A single lysine stands out at this site: a positive charge on a strand whose neighbours are mostly greasy. Any binder lying across it has to satisfy both characters at once. The target is a GDSL esterase/lipase from a hybrid poplar, a member of a large family of ester-cleaving enzymes.

Target sequence: MGLPNSQPFNSQDGSMEGLRNGVNYGSAHATIISPISQSHSSFNQQLRQVYETFQLLQLQLRQDIAQDFIKSSMFYLSFGKDDYVDLFLRNSSGVMLKYSGQEFARILVNQMVHAIRTLYDANVRKIISTGILPLGCTPRVVWEWYNSTAIHHGTGCVEEVNELVLQYNTMLNEHIVELNLELPDAQIIFCDVYQGMMEVITNPTLYGTNPFSLFPFLRNSSLKLLPIHA

The binder is an 81-residue miniprotein.

Starting binder sequence: GLLIIIVPLDDDEEEIFDRMAKKRVGAFVVEDDDVLTIFFGLRDKDDDDSEPEPFVLKKSKDNGFFTLSLADDNVPVILLS

Here is the predicted structure of the unmutated complex.
Amino acid sequence: MGLPNSQPFNSQDGSMEGLRNGVNYGSAHATIISPISQSHSSFNQQLRQVYETFQLLQLQLRQDIAQDFIKSSMFYLSFGKDDYVDLFLRNSSGVMLKYSGQEFARILVNQMVHAIRTLYDANVRKIISTGILPLGCTPRVVWEWYNSTAIHHGTGCVEEVNELVLQYNTMLNEHIVELNLELPDAQIIFCDVYQGMMEVITNPTLYGTNPFSLFPFLRNSSLKLLPIHA
Amino acid sequence: GLLIIIVPLDDDEEEIFDRMAKKRVGAFVVEDDDVLTIFFGLRDKDDDDSEPEPFVLKKSKDNGFFTLSLADDNVPVILLS
């Protein structure tokens, strides 16, 4: 028996029903860092929209009820991929000339940590913060870097790009451990998408997947999970 | 790309989240049109009989709402095109 299909009646009025069903603030090409020639990053724009949602909720409910609703809600944060694809790895950006991979990761992680602290100050307690998938194994990165000396013949992945991503993932995880110690009642989960995808690819029978069907992350078209059972 | 999703949790979903928070968590990410993130506990190297414990963040195609649940035989199929 499936759950009832309920649509928000009208999310413009800030109804409790609309908020109960979840809200997606995602956008294409959303970067943590704002390019120098542009005023604001898409990440900061999404955070502003989240705070507007909290304000609307507090206008409709008693303060303690609104705070409890926020504290019991899970916040899924998935950022960083576009900063590498659209900024660091894009030749025209000039970012690679200005920052090492480690310096770039530190800038991104500091912004993520600041955002998590700000969300906590707004009564957020439950957060899933994702790392970045192995971008060096994605078709776009492999194709764009095919003629680079960074490509390893026979592996199919651009290891230098994957190392950049691992620098970010490692640093983010370290800061999340610290945030969990620092922030009372916070539950901040670092979701290791890099290792998760590699684990599923290398152990398909354990996770009920076919390694051939896991290569969808190497294509940027429609993608659906395929449960594979013997 | 996907950035911020807010998922209000009922009591059962909070218990699922609490279980996730005690584990080393991985994920498998799906395409934007049918955004479905599968979270699972990654295996401990010191426990040979540990099984991944799958959790699913599902997005409804009708309204885009998300729920957190334990995975079952309704997990979406990955199609290669």

The lysine is the target's K126. Around it lie the target's M74, I128 and I189, with the aromatic F75, Y76 and F79 further along the sheet. In the starting model, the binder's strand 1 (residues 1 to 7) pairs with target strands, while its helix 1 sets F17 against the greasy patch and D18 against K126 in a salt bridge.

Both the structures and the binding effects are computed: a model builds each interface, and the effect of a mutation is predicted from that interface, not measured. Each candidate below carries its mutations on the baseline, the best design so far. Try answering each question before reading on.

## Positions 3 and 4, strand 1

Is it true that L to I at position 3 together with I to V at position 4 would leave binding to the target unaffected?

No, binding is predicted to drop, and the baseline stays as it was. In the baseline, the binder's L3 packs against the target's G26, A30, Q46 and F79. As isoleucine it keeps its backbone pairing with S78 but packs on Y76 instead. V4 still pairs with Y25, yet loses its packing on L47 and V50 and a backbone hydrogen bond to Q46. Valine is smaller than isoleucine, which may be part of the loss, but the whole pose shifts and the two mutations can't be separated.

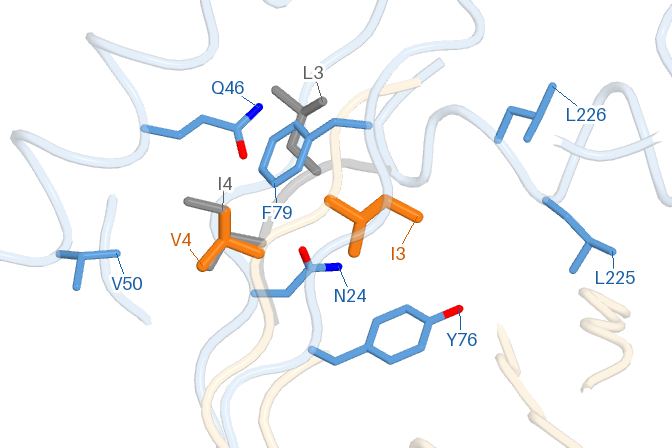
Close-up of L to I at position 3 and I to V at position 4, old side chains gray and new ones orange, near the target's Q46, V50, Y76 and F79 in blue. In every panel, a dashed line is a polar contact in that particular model; the text goes by what most predictions agree on, which may be fewer bonds.

## Positions 61 and 65, a loop and strand 5

Can you tell me, please, whether binding to the target gets worse or better with the K to H at position 61 and F to M at position 65 variant?

Worse, most likely, so the baseline is kept. Position 61 has no steady contact with the target before or after. At position 65, both phenylalanine and methionine pack on the target's N21. The differences lie elsewhere: as the pose shifts, the binder's V25 loses its packing on I189 and its backbone pairing with D192, while A27 takes up pairing with D192 and E14 gains a salt bridge with K126. With gains and losses mixed like this, the contacts don't clearly explain the prediction.

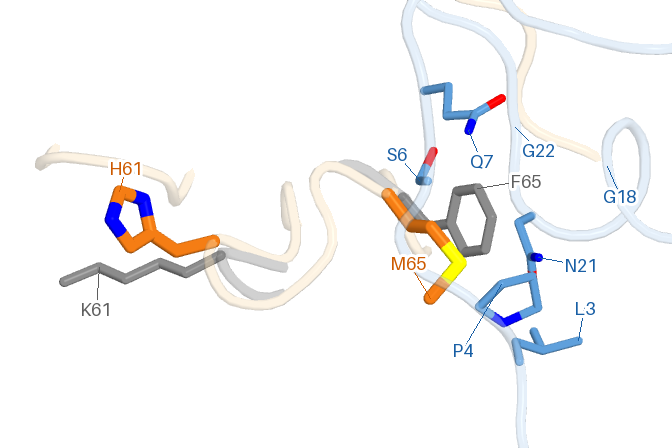
Close-up of F to M at position 65 and K to H at position 61, with the target's N21 and G22 among the residues drawn.

## Positions 26 and 65, strands 2 and 5

Would G to S at position 26 with F to E at position 65 help or hurt the interaction with the target?

Help, according to the prediction, and this candidate becomes the new baseline. The binder's G26 only grazes C191, D192 and G196, whereas S26 packs on D192 and Q195. At position 65, phenylalanine's packing on N21 gives way to a glutamate that lies lightly against R20 and N21. A negative side chain near the positive R20 is a plausible contributor, though the two mutations arrive together and the pose moves as well.

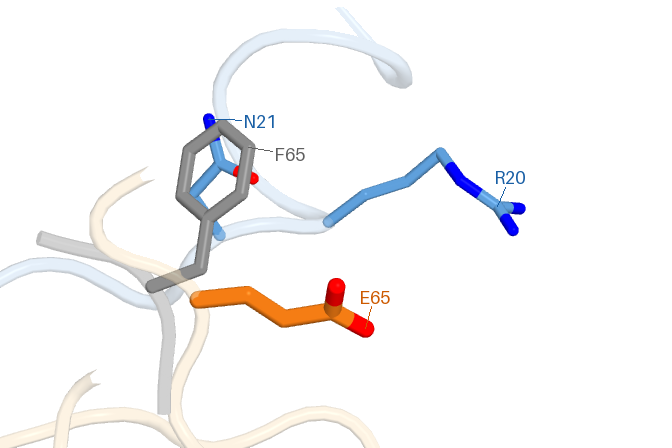
Close-up of F to E at position 65, the old binder laid onto the new pose, beside the target's R20 and N21.

## Positions 17 and 65, helix 1 and strand 5

Explain what F to I at position 17 with E to L at position 65 does to the binding of the binder.

It is predicted to impair binding, and the baseline doesn't change. The baseline's F17 covers M74, K126, I127, I128, Q187 and I189 on the target; I17 packs only on K126. The neighbouring D18 also loses its salt bridge with K126. L65 packs on N21, and L9 picks up S72 and K126, but these don't offset the loss in the prediction. The likely reason is size: isoleucine is smaller than phenylalanine and covers less of the greasy patch.

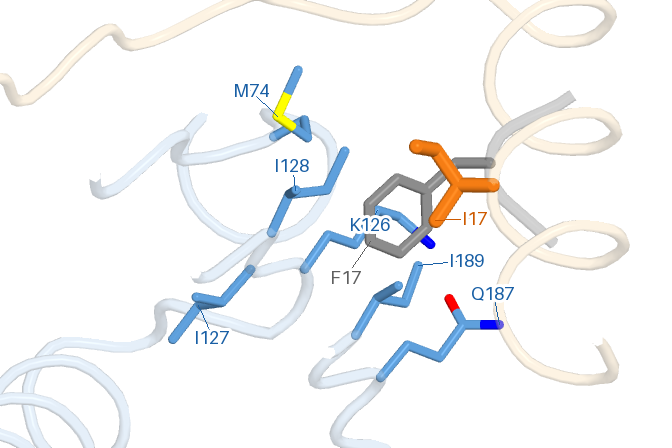
Close-up of F to I at position 17, facing the target's M74, K126, I128 and I189.

## Positions 4 and 9, strand 1 and the loop after it

Is it true that I to V at position 4 with L to Q at position 9 would leave binding to the target unaffected?

No, binding is expected to drop, and the baseline holds. The binder's L9 pairs through its backbone with S72 and packs on M74. Q9 gives up both, and its side chain hydrogen-bonds to the backbone of R20 instead. V4 moves from Y25 and its greasy neighbours to N24 and Y76, and I5 loses its pairing with Y76. G1 gains backbone hydrogen bonds to A30, Q46 and D82. Trading a greasy leucine for a polar glutamine beside M74 may contribute, but the shifted strand clouds the picture.

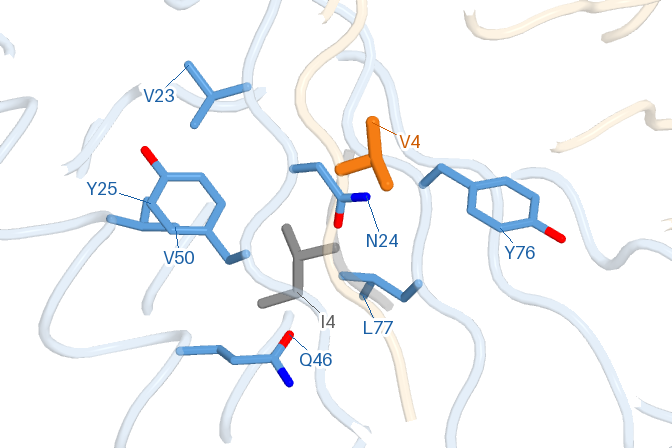
Close-up of I to V at position 4, near the target's N24, Y25, Q46, V50 and Y76.

## Positions 17 and 65, a different pair

Can you tell me, please, whether binding to the target gets worse or better with the F to R at position 17 and E to Q at position 65 variant?

Far worse, most likely, and the baseline is unchanged. The model can't settle on a reliable arrangement for this candidate, so there are no new contacts to compare. What is known is what F17 does in the baseline: it packs across M74, the isoleucines I127, I128 and I189, and K126. A positively charged arginine probably suits that greasy surface poorly, especially with K126 so near. The part played by Q65 can't be isolated.

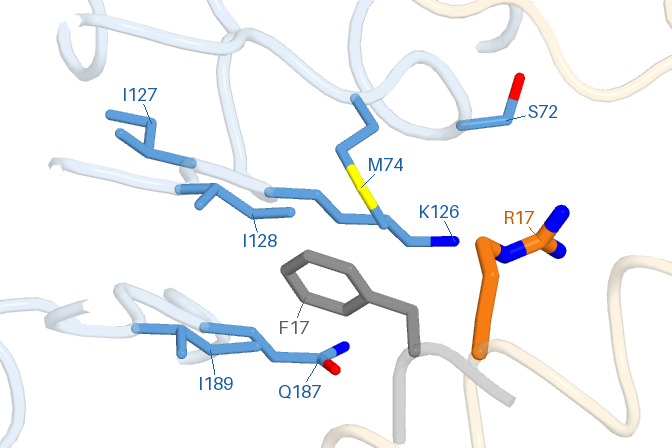
Close-up of F to R at position 17, near the target's M74, K126, I128 and I189.

## Positions 7 and 41, strands 1 and 3

Would V to M at position 7 with G to I at position 41 help or hurt the interaction with the target?

Help, by the prediction, and this candidate is the new baseline. The binder's V7 pairs with M74 and packs on it. M7 pairs with N21 instead and packs on F54, F69 and S73. Strand 1 changes partners along its length: L3 now pairs with Y25 rather than S78, and G1 pairs with A30. Position 41 has no steady target contact either way. Methionine is longer than valine and still greasy, which may help it cover the two phenylalanines, but the shift in pose could matter just as much.

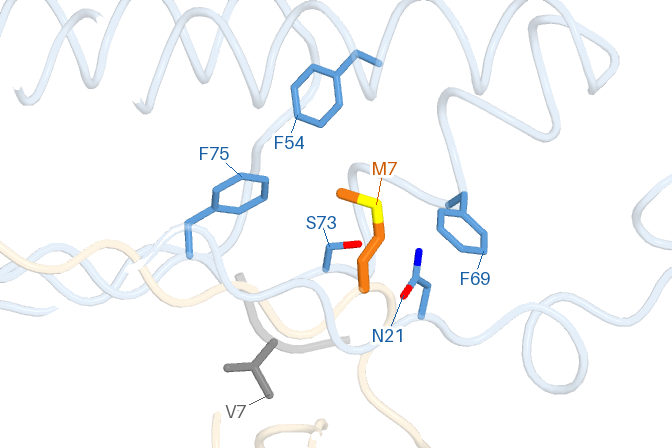
Close-up of V to M at position 7, the old binder laid onto the new pose, with the target's N21, F54, F69 and S73.

## Positions 6 and 28, strands 1 and 2

Explain what I to W at position 6 with F to W at position 28 does to the binding of the binder.

It leaves predicted binding essentially unchanged, so the baseline stays. The contacts change a great deal. I6 pairs with M74 and packs on it; W6 pairs with V23, hydrogen-bonds to S73 and packs among L19, Y25, F54, L57, F69 and F75. W28 keeps M197 and V200 and adds Y207. Meanwhile G1 loses its pairing with A30, and L3 swaps its pairing with Y25 for one with S78. The larger aromatic surface may be offset by this rearrangement.

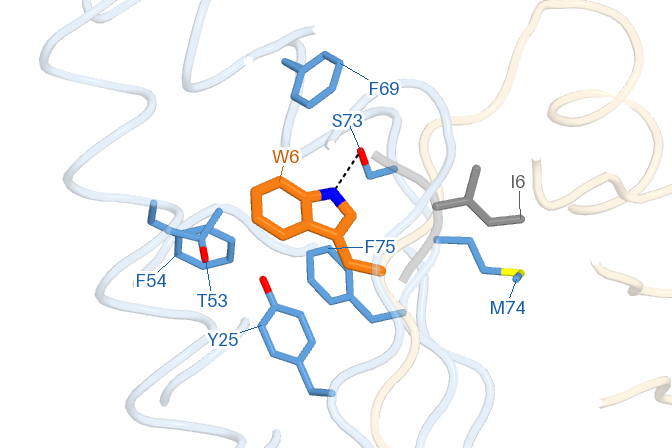
Close-up of I to W at position 6, among the target's Y25, F54, F69, S73 and F75.

## Positions 30 and 79, strand 2 and helix 2

Is it true that V to I at position 30 with L to M at position 79 would leave binding to the target unaffected?

Yes, essentially unaffected in the prediction, and the baseline is kept. The binder's V30 packs on L214, and I30 has no steady contact there. Position 79 lies only lightly against L206 as leucine or as methionine. Both mutations swap one greasy side chain for another, which fits a flat result and suggests that the L214 contact carries little weight.

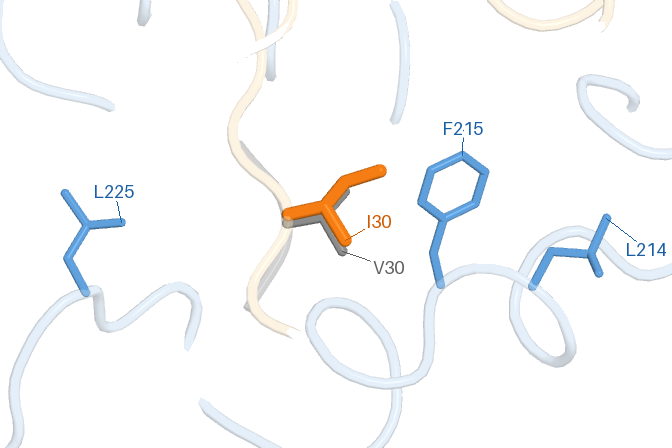
Close-up of V to I at position 30, near the target's L214, F215 and L225.

## Positions 2 and 3, strand 1

Can you tell me, please, whether binding to the target gets worse or better with the L to I at position 2 and L to F at position 3 variant?

Most likely neither, and the baseline remains. I2 keeps the backbone pairing with S78 and now packs on N24. The baseline's L3 pairs with Y25 and packs on Y25, Q46, L77 and F79; F3 pairs with V23, keeps Q46, L77 and F79, and adds F43, L47 and L119. P8 loses its packing on R20. Position 3 stays greasy and well covered, which fits the steady prediction.

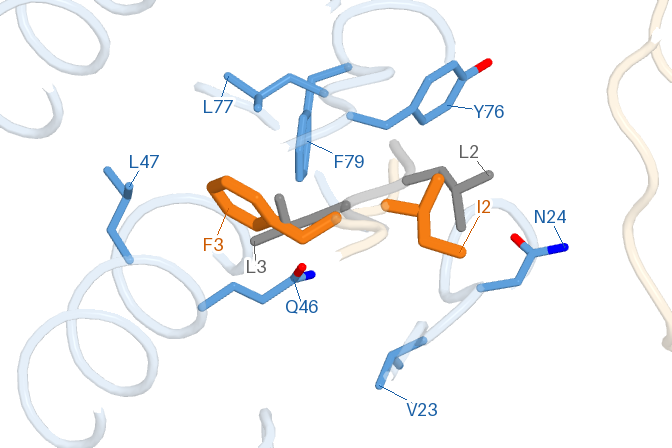
Close-up of L to F at position 3 and L to I at position 2, near the target's N24, Q46, L47, L77 and F79.

## Positions 9 and 65, the loop and strand 5

Would L to F at position 9 with E to G at position 65 help or hurt the interaction with the target?

Hurt, by the prediction, so the baseline stands. F9 keeps everything L9 has: backbone pairing with S72 and packing on M74 and K126. E65 packs on G22, while G65 pairs through its backbone with P4. Elsewhere, M7 loses its pairing with N21 and its packing on F54, and E14 loses its packing on K126. Those losses may account for the drop, but which mutation causes them is unclear.

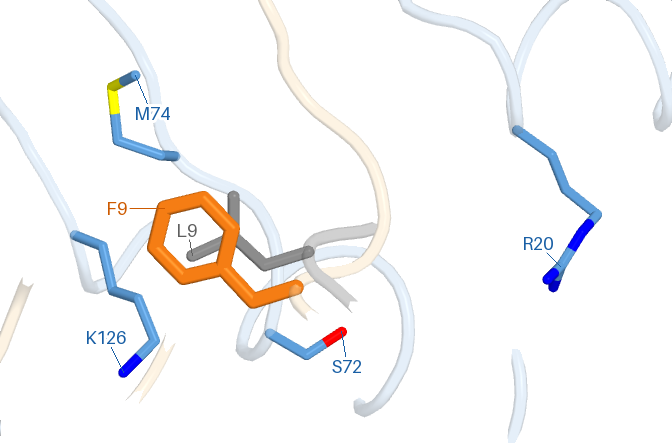
Close-up of L to F at position 9, near the target's S72, M74 and K126.

## Positions 26 and 66, strands 2 and 5

Explain what S to G at position 26 with F to Y at position 66 does to the binding of the binder.

It leaves predicted binding about the same, and the baseline isn't replaced. S26 packs on D192; G26 only grazes it and C191. F66 packs on N24 and makes a backbone hydrogen bond to R20, whereas Y66 keeps N24, adds a hydrogen bond to it and gives up R20. M7 loses its pairing with N21, and E13 its salt bridge with R20. The contacts lost look worse than the flat prediction suggests, and they don't explain it.

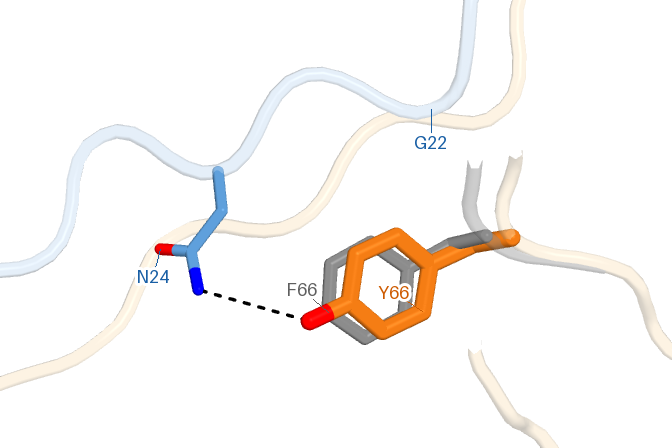
Close-up of F to Y at position 66, near the target's G22 and N24.

## Positions 13 and 65, helix 1 and strand 5

Is it true that E to V at position 13 with E to D at position 65 would leave binding to the target unaffected?

No, binding is predicted to drop by a large margin, and the baseline is retained. The binder's E13 forms a salt bridge with R20, and V13 has no steady contact. D65 is shorter than E65; it loses the packing on G22 and only skims N21. The pose shifts, and M7 loses both N21 and F54. Valine carries no charge to answer R20, a likely part of the drop, though the shorter side chain at 65 may share in it.

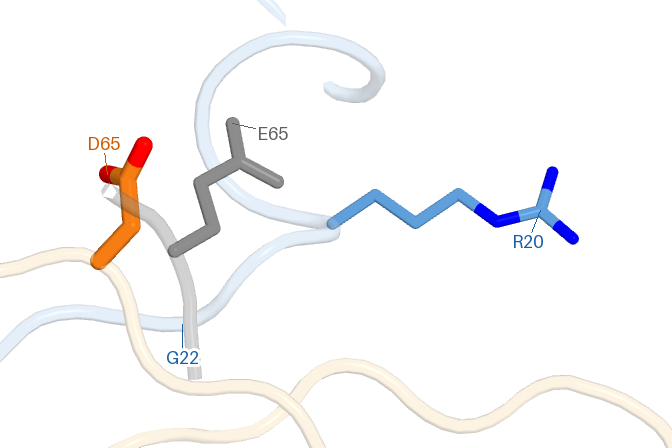
Close-up of E to D at position 65, near the target's R20 and G22.

## Positions 27 and 63, strand 2 and a loop

Can you tell me, please, whether binding to the target gets worse or better with the A to G at position 27 and N to T at position 63 variant?

Better, most likely, and this candidate becomes the baseline. The contacts don't show why. A27 pairs through its backbone with D192; G27 loses that pairing and merely lies near C191, D192, V193, G196 and M197. Position 63 has no steady target contact before or after. Glycine, the smallest residue, may ease crowding beside this stretch, but that is only a guess.

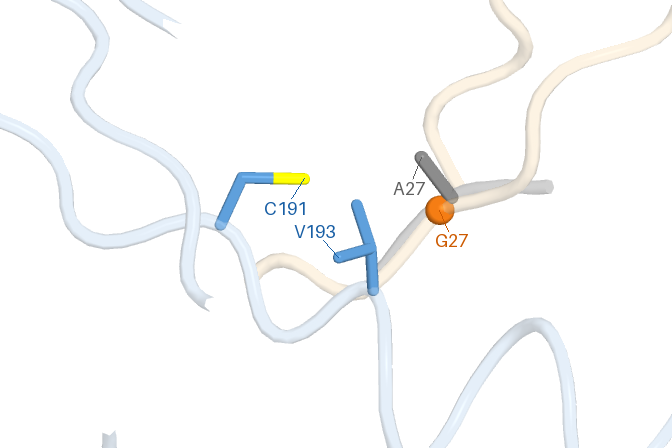
Close-up of A to G at position 27, near the target's C191 and V193.

## Positions 9 and 80, the loop and helix 2

Would L to F at position 9 with L to H at position 80 help or hurt the interaction with the target?

Hurt, by the prediction, and the baseline is left as it is. F9 again matches L9's contacts with S72, M74 and K126. L80 packs on Y207, but H80 has no steady contact. L3 loses Q46, M7 loses F54 and P8 loses S72, while S26 gains Q195 and E65 gains R20. Replacing a greasy leucine with a more polar histidine beside Y207 may be part of the cost.

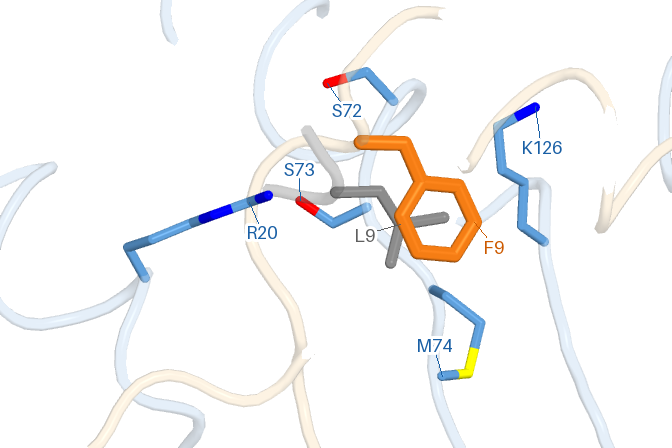
Close-up of L to F at position 9, near the target's R20, S72, M74 and K126.

## The design that comes out on top

The best candidate is the one with G27 and T63, which also carries S26, E65, M7 and I41. It is predicted to bind far better than the starting design, in a confidently modelled pose.

Final binder sequence: GLLIIIMPLDDDEEEIFDRMAKKRVSGFVVEDDDVLTIFFILRDKDDDDSEPEPFVLKKSKDTGEFTLSLADDNVPVILLS

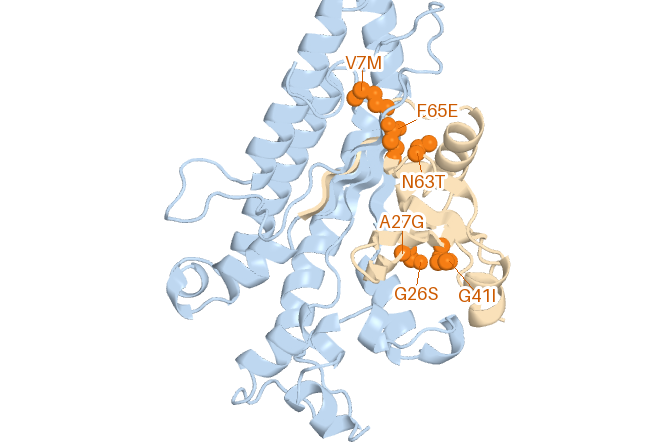
The whole final complex, target pale blue and binder pale orange, with the side chains that differ from the start shown as orange spheres.

## What this target wants from a binder

The predictions favor a large, greasy, aromatic side chain at position 17, over the target's M74, K126, I127, I128 and I189. Isoleucine and arginine there both come with losses, each alongside a change at 65. Around that patch, acidic residues suit the target's positive charges: E14 and D18 meet K126, while D10 and E13 meet R20. Losing E13's charge coincides with a large predicted drop, though D65 comes with it.

Strand 1 needs greasy residues that keep its backbone pairing. Position 3 appears to tolerate phenylalanine, valine at position 4 sits in two weaker candidates, and methionine at 7 reaches F54 and F69 in a better one. Leucine is the safer choice at position 9, since glutamine and phenylalanine both appear only in weaker candidates, always with a partner mutation.

At position 65, glutamate is the best supported choice. Methionine, leucine, glutamine, glycine and aspartate all appear in weaker candidates, so negative charge alone isn't enough, but none was tried by itself. Small residues suit 26 and 27, where serine and glycine at 26 look nearly interchangeable. Positions 41 and 63 touch nothing steadily, so their share in the gains stays unknown.

The things to avoid are shrinking or charging position 17, stripping acids that face R20 or K126, and assuming that more contacts mean better binding: the tryptophan pair gains many and is predicted to gain nothing.